Designing an antibody against a bacterial tRNA-binding domain

Lysine and arginine pose a chemical problem for a binder: each carries a positive charge at the end of a flexible, partly nonpolar side chain, and burying that charge costs it its surrounding water. Our target, a bacterial tRNA-binding domain-containing protein, presents a loop rich in these residues, with short strands and other loops nearby. The binder is an antibody Fv. All structures and binding outcomes here are computed, and none comes from an assay.

Target sequence: MTTITYEEFERVNLRSGTIVKVEEFPRAKKPAFKVWADFGPEIGVLQTSAQVTVHYTPQFLIGRQIVGCVNLGEKNIAGFTSQFLLVGFADESGAICLITVDPKVPNGQKMH

Starting design: VH: EVQLVESGGGLVQPGGSLRLSCAASEFILSDYVMSWVRQAPGKGLEWVSVIARDGDTDYADSVKGRFTISRDNSKNTLYLQMNSLRAEDTGVYYCARFNNRGQAYWGQGTLVTVSS VL: DIQMTQSPSSLSASVGDRVTITCQASQDIFFEFNWYQQKPGKAPKLLIFDASRLQTGVPSRFSASGSGTDFTFTISSLQPEDIATYYCHQDLDTSDTFGQGTRLEIK

Co-folded model of the target and the binder:
Amino acid sequence: MTTITYEEFERVNLRSGTIVKVEEFPRAKKPAFKVWADFGPEIGVLQTSAQVTVHYTPQFLIGRQIVGCVNLGEKNIAGFTSQFLLVGFADESGAICLITVDPKVPNGQKMH
Amino acid sequence: EVQLVESGGGLVQPGGSLRLSCAASEFILSDYVMSWVRQAPGKGLEWVSVIARDGDTDYADSVKGRFTISRDNSKNTLYLQMNSLRAEDTGVYYCARFNNRGQAYWGQGTLVTVSS
Amino acid sequence: DIQMTQSPSSLSASVGDRVTITCQASQDIFFEFNWYQQKPGKAPKLLIFDASRLQTGVPSRFSASGSGTDFTFTISSLQPEDIATYYCHQDLDTSDTFGQGTRLEIK
């Protein structure tokens, strides 16, 4: 396993955010939602496509605090531009389980 | 369990037309993105066309303007209308529902031969 | 269009050998990547999905790794029933792109 430095770890810009809007995404090849998250006043609201339809509904997602990687650049998926990676873990079935912050923190906090 | 069964292949002359069908069972076809993939004899797999859950469609450049993907939700059946057929369209045509959490399904394929 | 470059195009190995196949995507596809096995006259069979996850019923001698643009498929100890053509596949966008295939034969 290759070792990284602390500086390399810090280059991955993981931030706390809160989901503020969710839409269906029927054009997406795999079941997904369009998700908008508020990453605080410095970063603002960013959008992404996320395959989080198995364990979550739009109603459950709105207001949820999440972790996003905001420095991977933009990707266009099925005509929708993704500006961050909504991070999580796959369970045994491959369904994504989201990471949250407990207790809640201000939006835009950088992961250390 | 989940099955996809293609039909409608056969021998056709260049410039001719053929309509392929893919009957789906044990799932609602319109709940998934569905695709056609073909394979020329001795060659690799080539994506042909896709229909999204909302009915939006897309095509490979090699077939755009000649092929039309469609579905009939009341019959749970996917179609590929192939017009202005060429020799290079010869191959086995598969309908597929690609990977969704380890669930990928392909039909048995139907052979299309475009020859004089 | 996302292009998938698969290597090698053919491979001959003995029973018990370790076999490695690689695939490179023309752009970052994260882990939206699969490996298929196809035997003559049969439809492709999904072996590995999401870059590294084994499909149910696939023997543990099959494994895969990678993310982003570089992906690797390994058979740890080749068996006679593993004779097939293997395809990499990206499913990030709606145009499902496959590698050109690797034909695997037993010496």

Binder residues carry the prefix H: or L: for the heavy or light chain, and target residues carry none. Numbering runs sequentially along each chain rather than following an antibody scheme. Each candidate is made from, and compared with, the reference, meaning the best design so far.

Candidate 1. Methionine in place of H:Ala52, in CDR-H2, raises predicted binding. The alanine lies against Arg27, whereas the methionine reaches Lys29. A longer nonpolar side chain plausibly suits the hydrocarbon stems of these basic residues. This candidate becomes the reference.

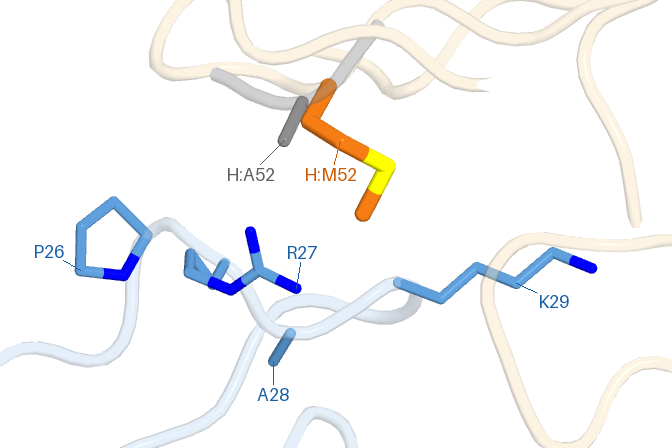
Methionine in place of H:Ala52 near Arg27 and Lys29, with the old side chain gray, the new one orange and target residues blue. Throughout, dashed lines are the polar contacts of just the one model drawn; only those that persist from model to model count as bonds in the text.

Candidate 2. When you put aspartate in place of L:Glu32 (CDR-L1) and tryptophan in place of L:Asp91 (CDR-L3), predicted affinity falls. Both original residues form salt bridges with Lys30. The new aspartate keeps its bridge and adds Lys75, while the tryptophan rests against Lys29 and Lys30 without offering a charge. Losing that carboxylate may be the cost, but the changes are not separated. Neither is kept.

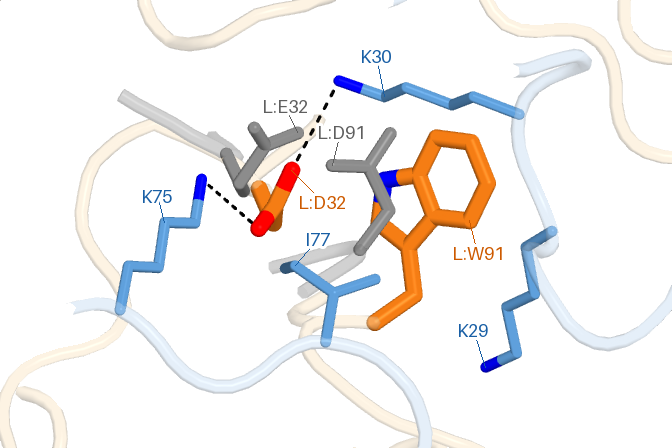
Aspartate at L:32 and tryptophan at L:91, with Lys29, Lys30, Lys75 and Ile77.

Candidate 3. With tyrosine in place of H:Arg53, in CDR-H2, computed affinity goes down. The arginine hydrogen-bonds to the backbone of Phe25 and Ala28, and the tyrosine merely leans on Pro26. Ring contact seems a poor substitute for those bonds, so arginine stays.

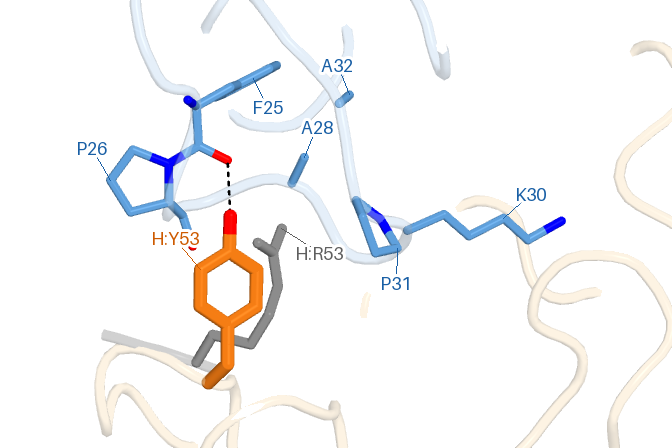
Tyrosine in place of H:Arg53, near Phe25, Pro26 and Ala28.

Candidate 4. Carrying tyrosine in place of L:Leu92, in CDR-L3, the binder is about unchanged in predicted binding. The leucine only grazes Lys75 and Ile77. The tyrosine lies against Lys75 and hydrogen-bonds to the Asn76 backbone, yet these additions bring no evident benefit. Leucine stays.

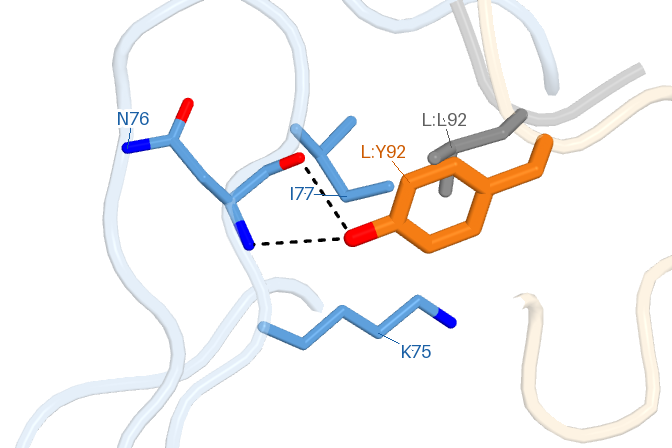
Tyrosine in place of L:Leu92, beside Lys75, Asn76 and Ile77.

Candidate 5. The variant with leucine in place of H:Arg101 (CDR-H3) and arginine in place of L:Phe30 (CDR-L1) is predicted to bind better than the reference. Leucine keeps contact with Gly94 and Ala95, a small nonpolar patch it may suit, but gives up Val54. L:Arg30 touches Lys75, as the phenylalanine does. Elsewhere, L:Glu32 gains a hydrogen bond to Gln51, and L:Arg53 engages Gly94 and the backbone of the target's Asp91. Neither change can take sole credit, and both enter the reference.

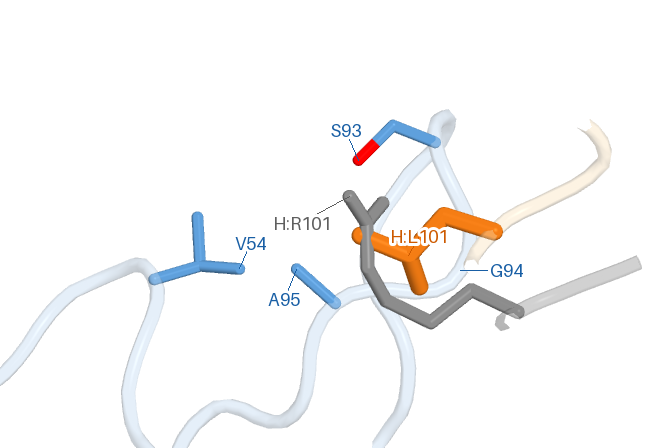
Leucine in place of H:Arg101, with Val54, Ser93, Gly94 and Ala95.

Candidate 6. The form with aspartate in place of H:Arg53 performs far worse than the reference in the prediction. Here the arginine bonds to the backbone of Ala28 and Lys29, while the variant cannot be placed reliably on the target. Aspartate is short and cannot donate hydrogen bonds to backbone carbonyls, which probably matters more than the loop's positive charge. Arginine is retained.

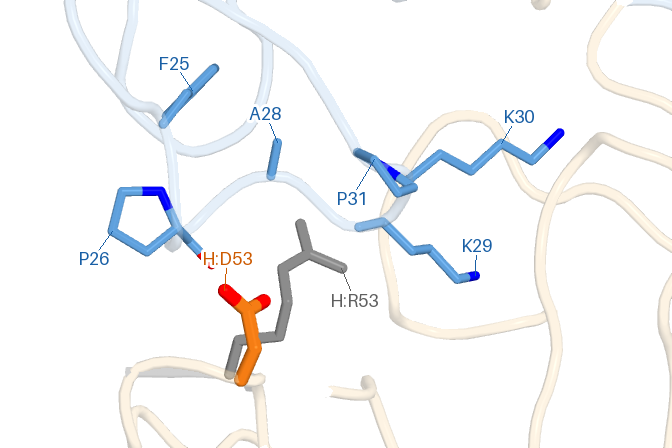
Aspartate in place of H:Arg53, laid onto the earlier design's pose near Ala28 and Lys29.

Candidate 7. Aspartate in place of L:Thr94, in CDR-L3, sends predicted binding sharply up. The threonine hardly reaches Arg27 and Lys29, but the aspartate forms a salt bridge with Arg27. H:Asp54 also settles against Arg27, and H:Arg53 gains Pro26 contact and a bond to the Lys30 backbone. The new charge pair appears to seat the whole loop better. This is now the reference.

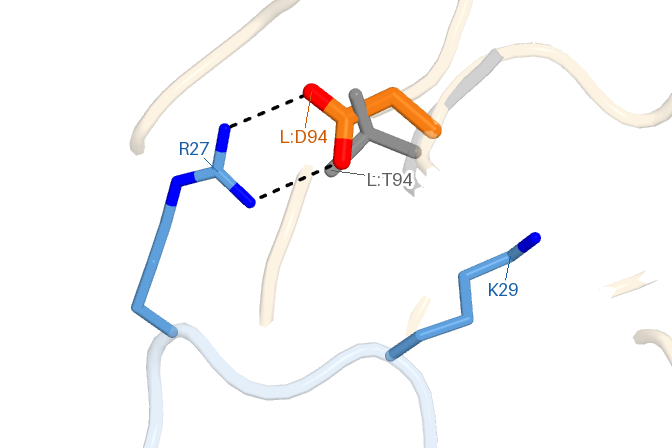
Aspartate in place of L:Thr94, with Arg27 and Lys29.

Candidate 8. When you put asparagine in place of L:Asp96, also in CDR-L3, expected affinity falls. The salt bridge with Lys29 becomes a neutral hydrogen bond, and L:Asp91 trades close contact with Lys30 for a backbone bond to Lys29. Since aspartate and asparagine are nearly the same shape, the charge is probably what counts. Aspartate stays.

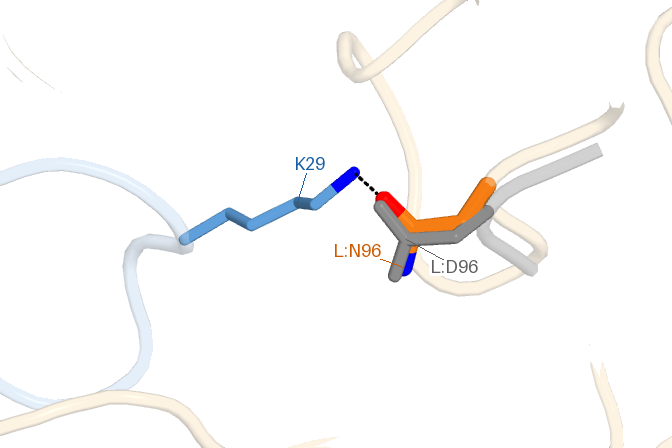
Asparagine in place of L:Asp96, beside Lys29.

Candidate 9. With glutamine in place of H:Met52, predicted affinity goes down steeply. Both side chains lie against Arg27, so the direct contact explains little. Nearby, H:Arg53 shifts its backbone bond from Lys30 to Pro26, H:Asp54 leaves Pro26, and H:Asp56 loses its snug fit against Arg27. A polar amide may unsettle CDR-H2, and methionine is kept.

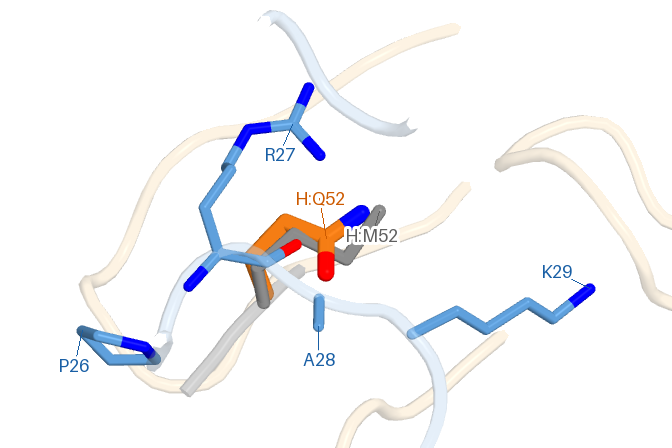
Glutamine in place of H:Met52, with Pro26, Arg27, Ala28 and Lys29.

Candidate 10. Carrying lysine in place of H:Met52 and tyrosine in place of L:Glu32, the binder is severely impaired in modelled binding. The lysine scarcely meets Arg27, whose charge may repel it. The tyrosine preserves the Gln51 hydrogen bond but replaces the Lys30 salt bridge with simple contact. H:Arg53 also loses Pro26 and Lys30, although H:Asp54 gains a bridge to Arg27. Either change could be responsible, and both are dropped.

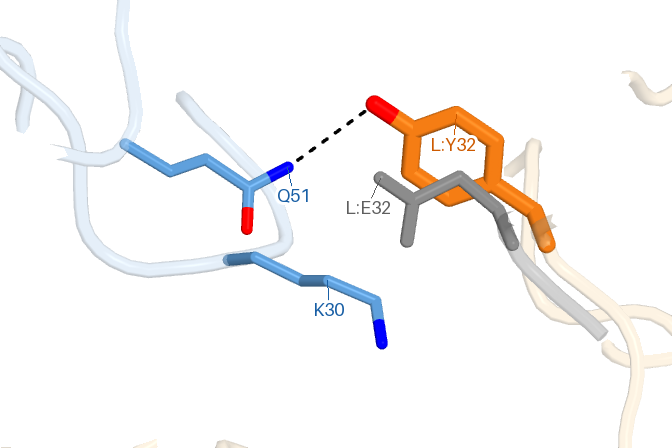
Tyrosine in place of L:Glu32, with Lys30 and Gln51.

Candidate 11. Next to the reference, the variant with leucine in place of L:Asp94 is predicted to bind far worse. Leucine only brushes Lys29, and the Arg27 salt bridge disappears. So do H:Arg53's bond to Lys30 and H:Asp54's contact with Arg27, both gained in candidate 7. This reversal supports a need for negative charge here, and aspartate remains.

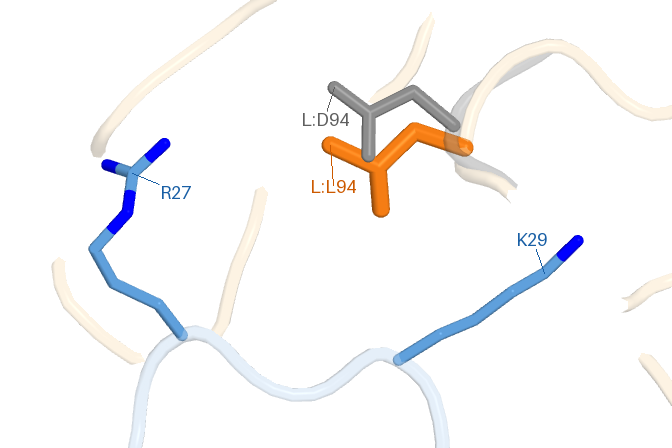
Leucine in place of L:Asp94, with Arg27 and Lys29.

Candidate 12. The form with serine in place of H:Asn100, in CDR-H3, is computed to perform on a par with the reference. The smaller serine largely gives up the contact with Pro31, while H:Met52 picks up Lys29. The Pro31 contact may contribute little, or its loss may be offset. The reference keeps asparagine.

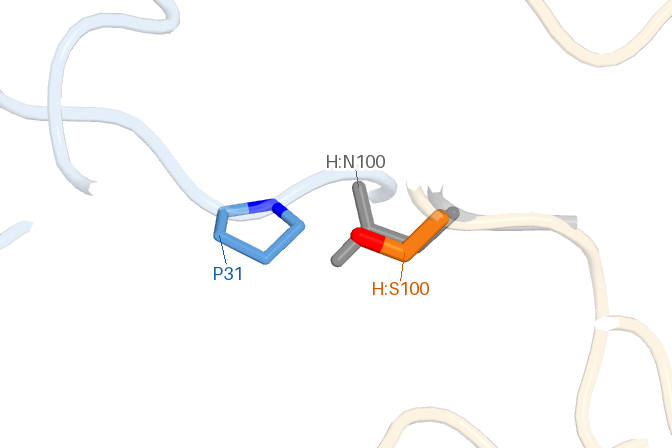
Serine in place of H:Asn100, beside Pro31.

Candidate 13. Aspartate in place of H:Val33, in CDR-H1, lowers predicted binding greatly. Valine sits against Lys29, whereas aspartate makes only marginal contact and no salt bridge. H:Met52 loses Arg27 and H:Arg53 rearranges, and a new bridge from H:Asp54 to Arg27 does not compensate. This position probably faces the lysine's hydrocarbon stem, where a carboxylate would go unpaired. Valine stays.

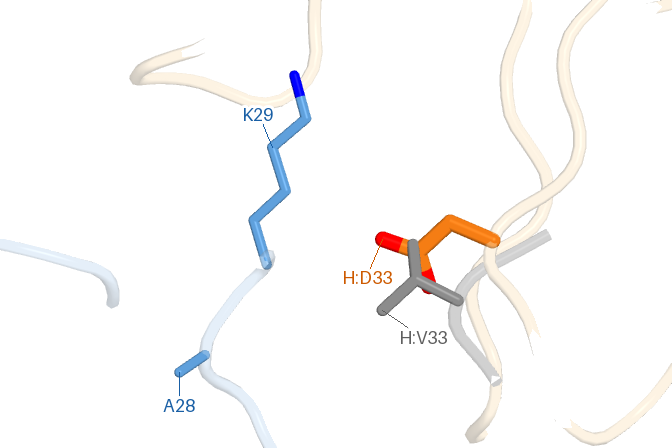
Aspartate in place of H:Val33, with Ala28 and Lys29.

Candidate 14. When you put tyrosine in place of H:Leu101 and lysine in place of L:Arg53 (CDR-L2), predicted affinity falls. Tyrosine leaves Gly94 but touches Pro31, Val54 and Ala95, and hydrogen-bonds to Thr53 and the Gln51 backbone. Lysine loses the arginine's bonds to the backbone of the target's Asp91 and Glu92, and only skims Ala90 and Gly94. That loss may outweigh the tyrosine's gains, though the pair leaves this unresolved. Neither is adopted.

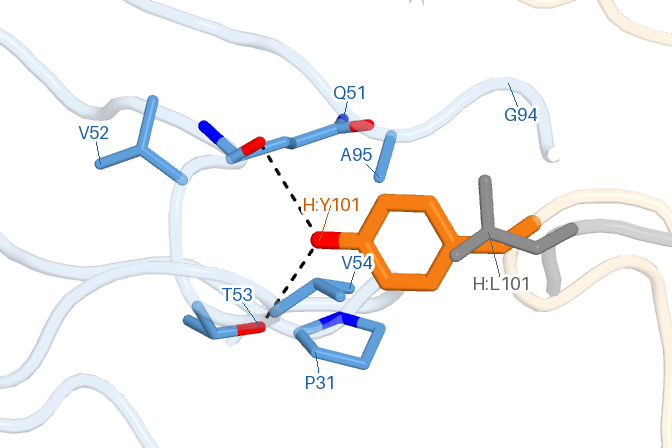
Tyrosine in place of H:Leu101, with Pro31, Gln51, Thr53, Val54 and Ala95.

Candidate 15. With threonine in place of H:Phe98, in CDR-H3, computed affinity goes up. The phenylalanine has no consistent contact with the target, but the threonine meets Lys29. H:Met52 and the L:Asp94 backbone also engage Lys29, and H:Arg53 gains Pro31. Removing the bulky ring may let the lysine settle more closely. This candidate becomes the reference.

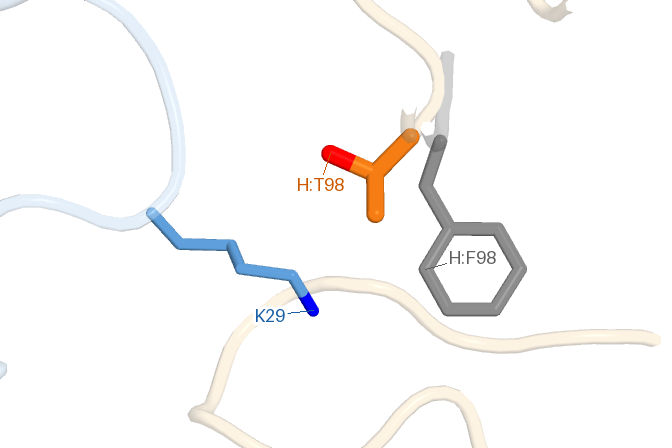
Threonine in place of H:Phe98, beside Lys29.

Candidate 16. Carrying isoleucine in place of L:Asp28, in CDR-L1, the binder is essentially unchanged in predicted binding. A backbone hydrogen bond to Lys75 vanishes, and the isoleucine finds no lasting partner. L:Glu32 also loses its bonds to Lys30 and Gln51, and H:Thr98 leaves Lys29. The contacts do not explain why these losses are tolerated. Aspartate is retained.

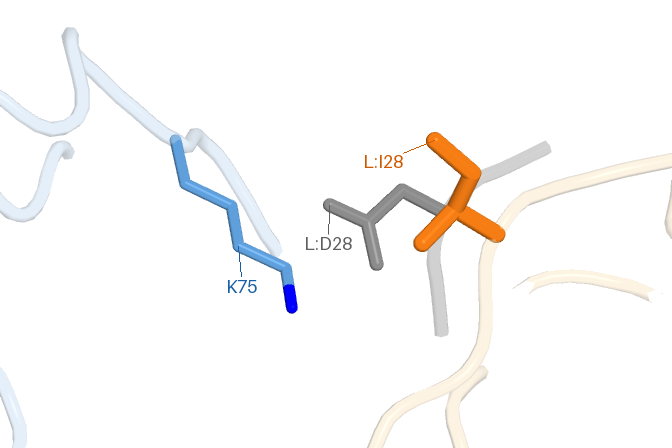
Isoleucine in place of L:Asp28, near Lys75.

Candidate 17. The variant with histidine in place of H:Leu101 and glutamate in place of L:Arg30 is expected to bind worse than the reference. Histidine exchanges contact with Gly94 and Ala95 for a hydrogen bond to Gln51. Glutamate bridges to Lys75, which the arginine only grazes. However, L:Asp28 loses its bond to Lys75, and Lys30 loses its bridge to L:Asp50 and its close fit against L:Asp91. The weaker hold on Lys30 may explain the decline, which cannot be assigned to either change. Both are discarded.

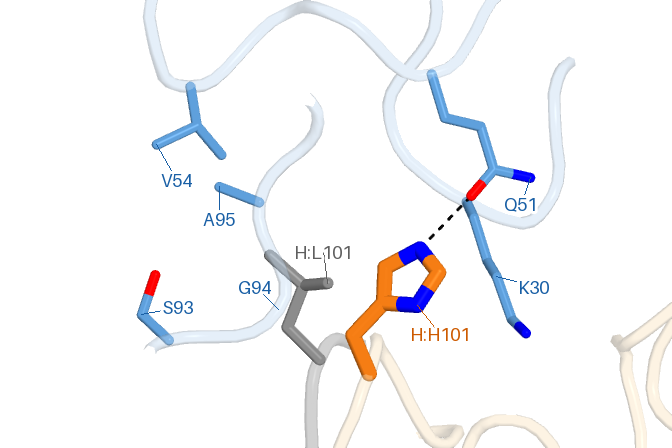
Histidine in place of H:Leu101, with Lys30, Gln51, Gly94 and Ala95.

Candidate 18. The form with aspartate in place of H:Val33, now tried with H:Thr98 present, performs far worse than the reference in the prediction. Valine rests against Lys29, but the variant yields no trustworthy arrangement of the complex. As in candidate 13, a charge seems unwelcome on this side of the lysine. Valine stays.

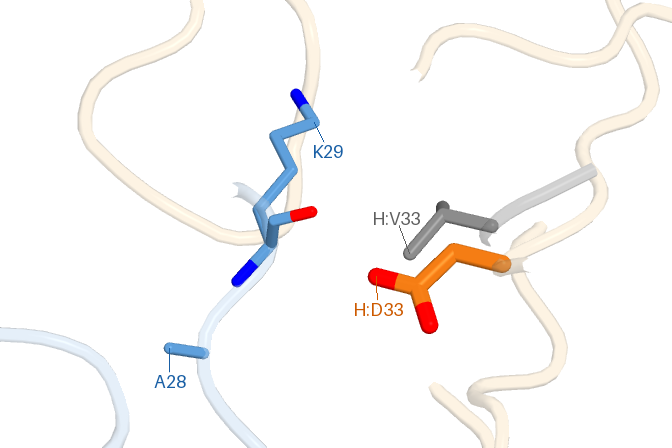
Aspartate in place of H:Val33, shown with Ala28 and Lys29.

The best design overall is candidate 15, which carries H:Met52, H:Thr98, H:Leu101, L:Arg30 and L:Asp94. It is predicted to bind far better than the starting design, and its interface is modelled with confidence.

Final design: VH: EVQLVESGGGLVQPGGSLRLSCAASEFILSDYVMSWVRQAPGKGLEWVSVIMRDGDTDYADSVKGRFTISRDNSKNTLYLQMNSLRAEDTGVYYCARTNNLGQAYWGQGTLVTVSS VL: DIQMTQSPSSLSASVGDRVTITCQASQDIRFEFNWYQQKPGKAPKLLIFDASRLQTGVPSRFSASGSGTDFTFTISSLQPEDIATYYCHQDLDDSDTFGQGTRLEIK

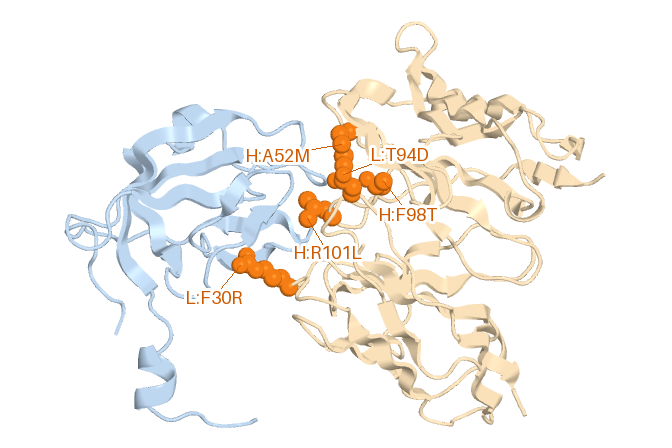
The whole final complex, with the target pale blue, the binder pale orange and side chains that differ from the start as orange spheres.

What does this target want? The predictions favor a binder that meets each part of the Arg27 to Lys30 loop with matching chemistry. The charged tips take carboxylates: L:Asp94 and H:Asp56 for Arg27, L:Asp96 for Lys29, and L:Glu32, L:Asp50 and L:Asp91 for Lys30. Single changes support this directly at L:94 and L:96. Along the stems, the predictions favor nonpolar H:Val33 and H:Met52, with a small residue such as threonine at H:98. The loop's backbone wants a long hydrogen-bond donor, supplied by H:Arg53.

Around Gly94, the favored design uses H:Leu101 for nonpolar contact and L:Arg53 for backbone bonds, although neither is tested alone. L:28, L:92 and H:100 each tolerate the substitution tried. The predictions argue against removing the charge at L:94 or L:96, replacing H:Arg53 with tyrosine or aspartate, making H:52 polar, or putting aspartate at H:33. Even on this basic loop, negative charge is favored only where it can reach a positive partner.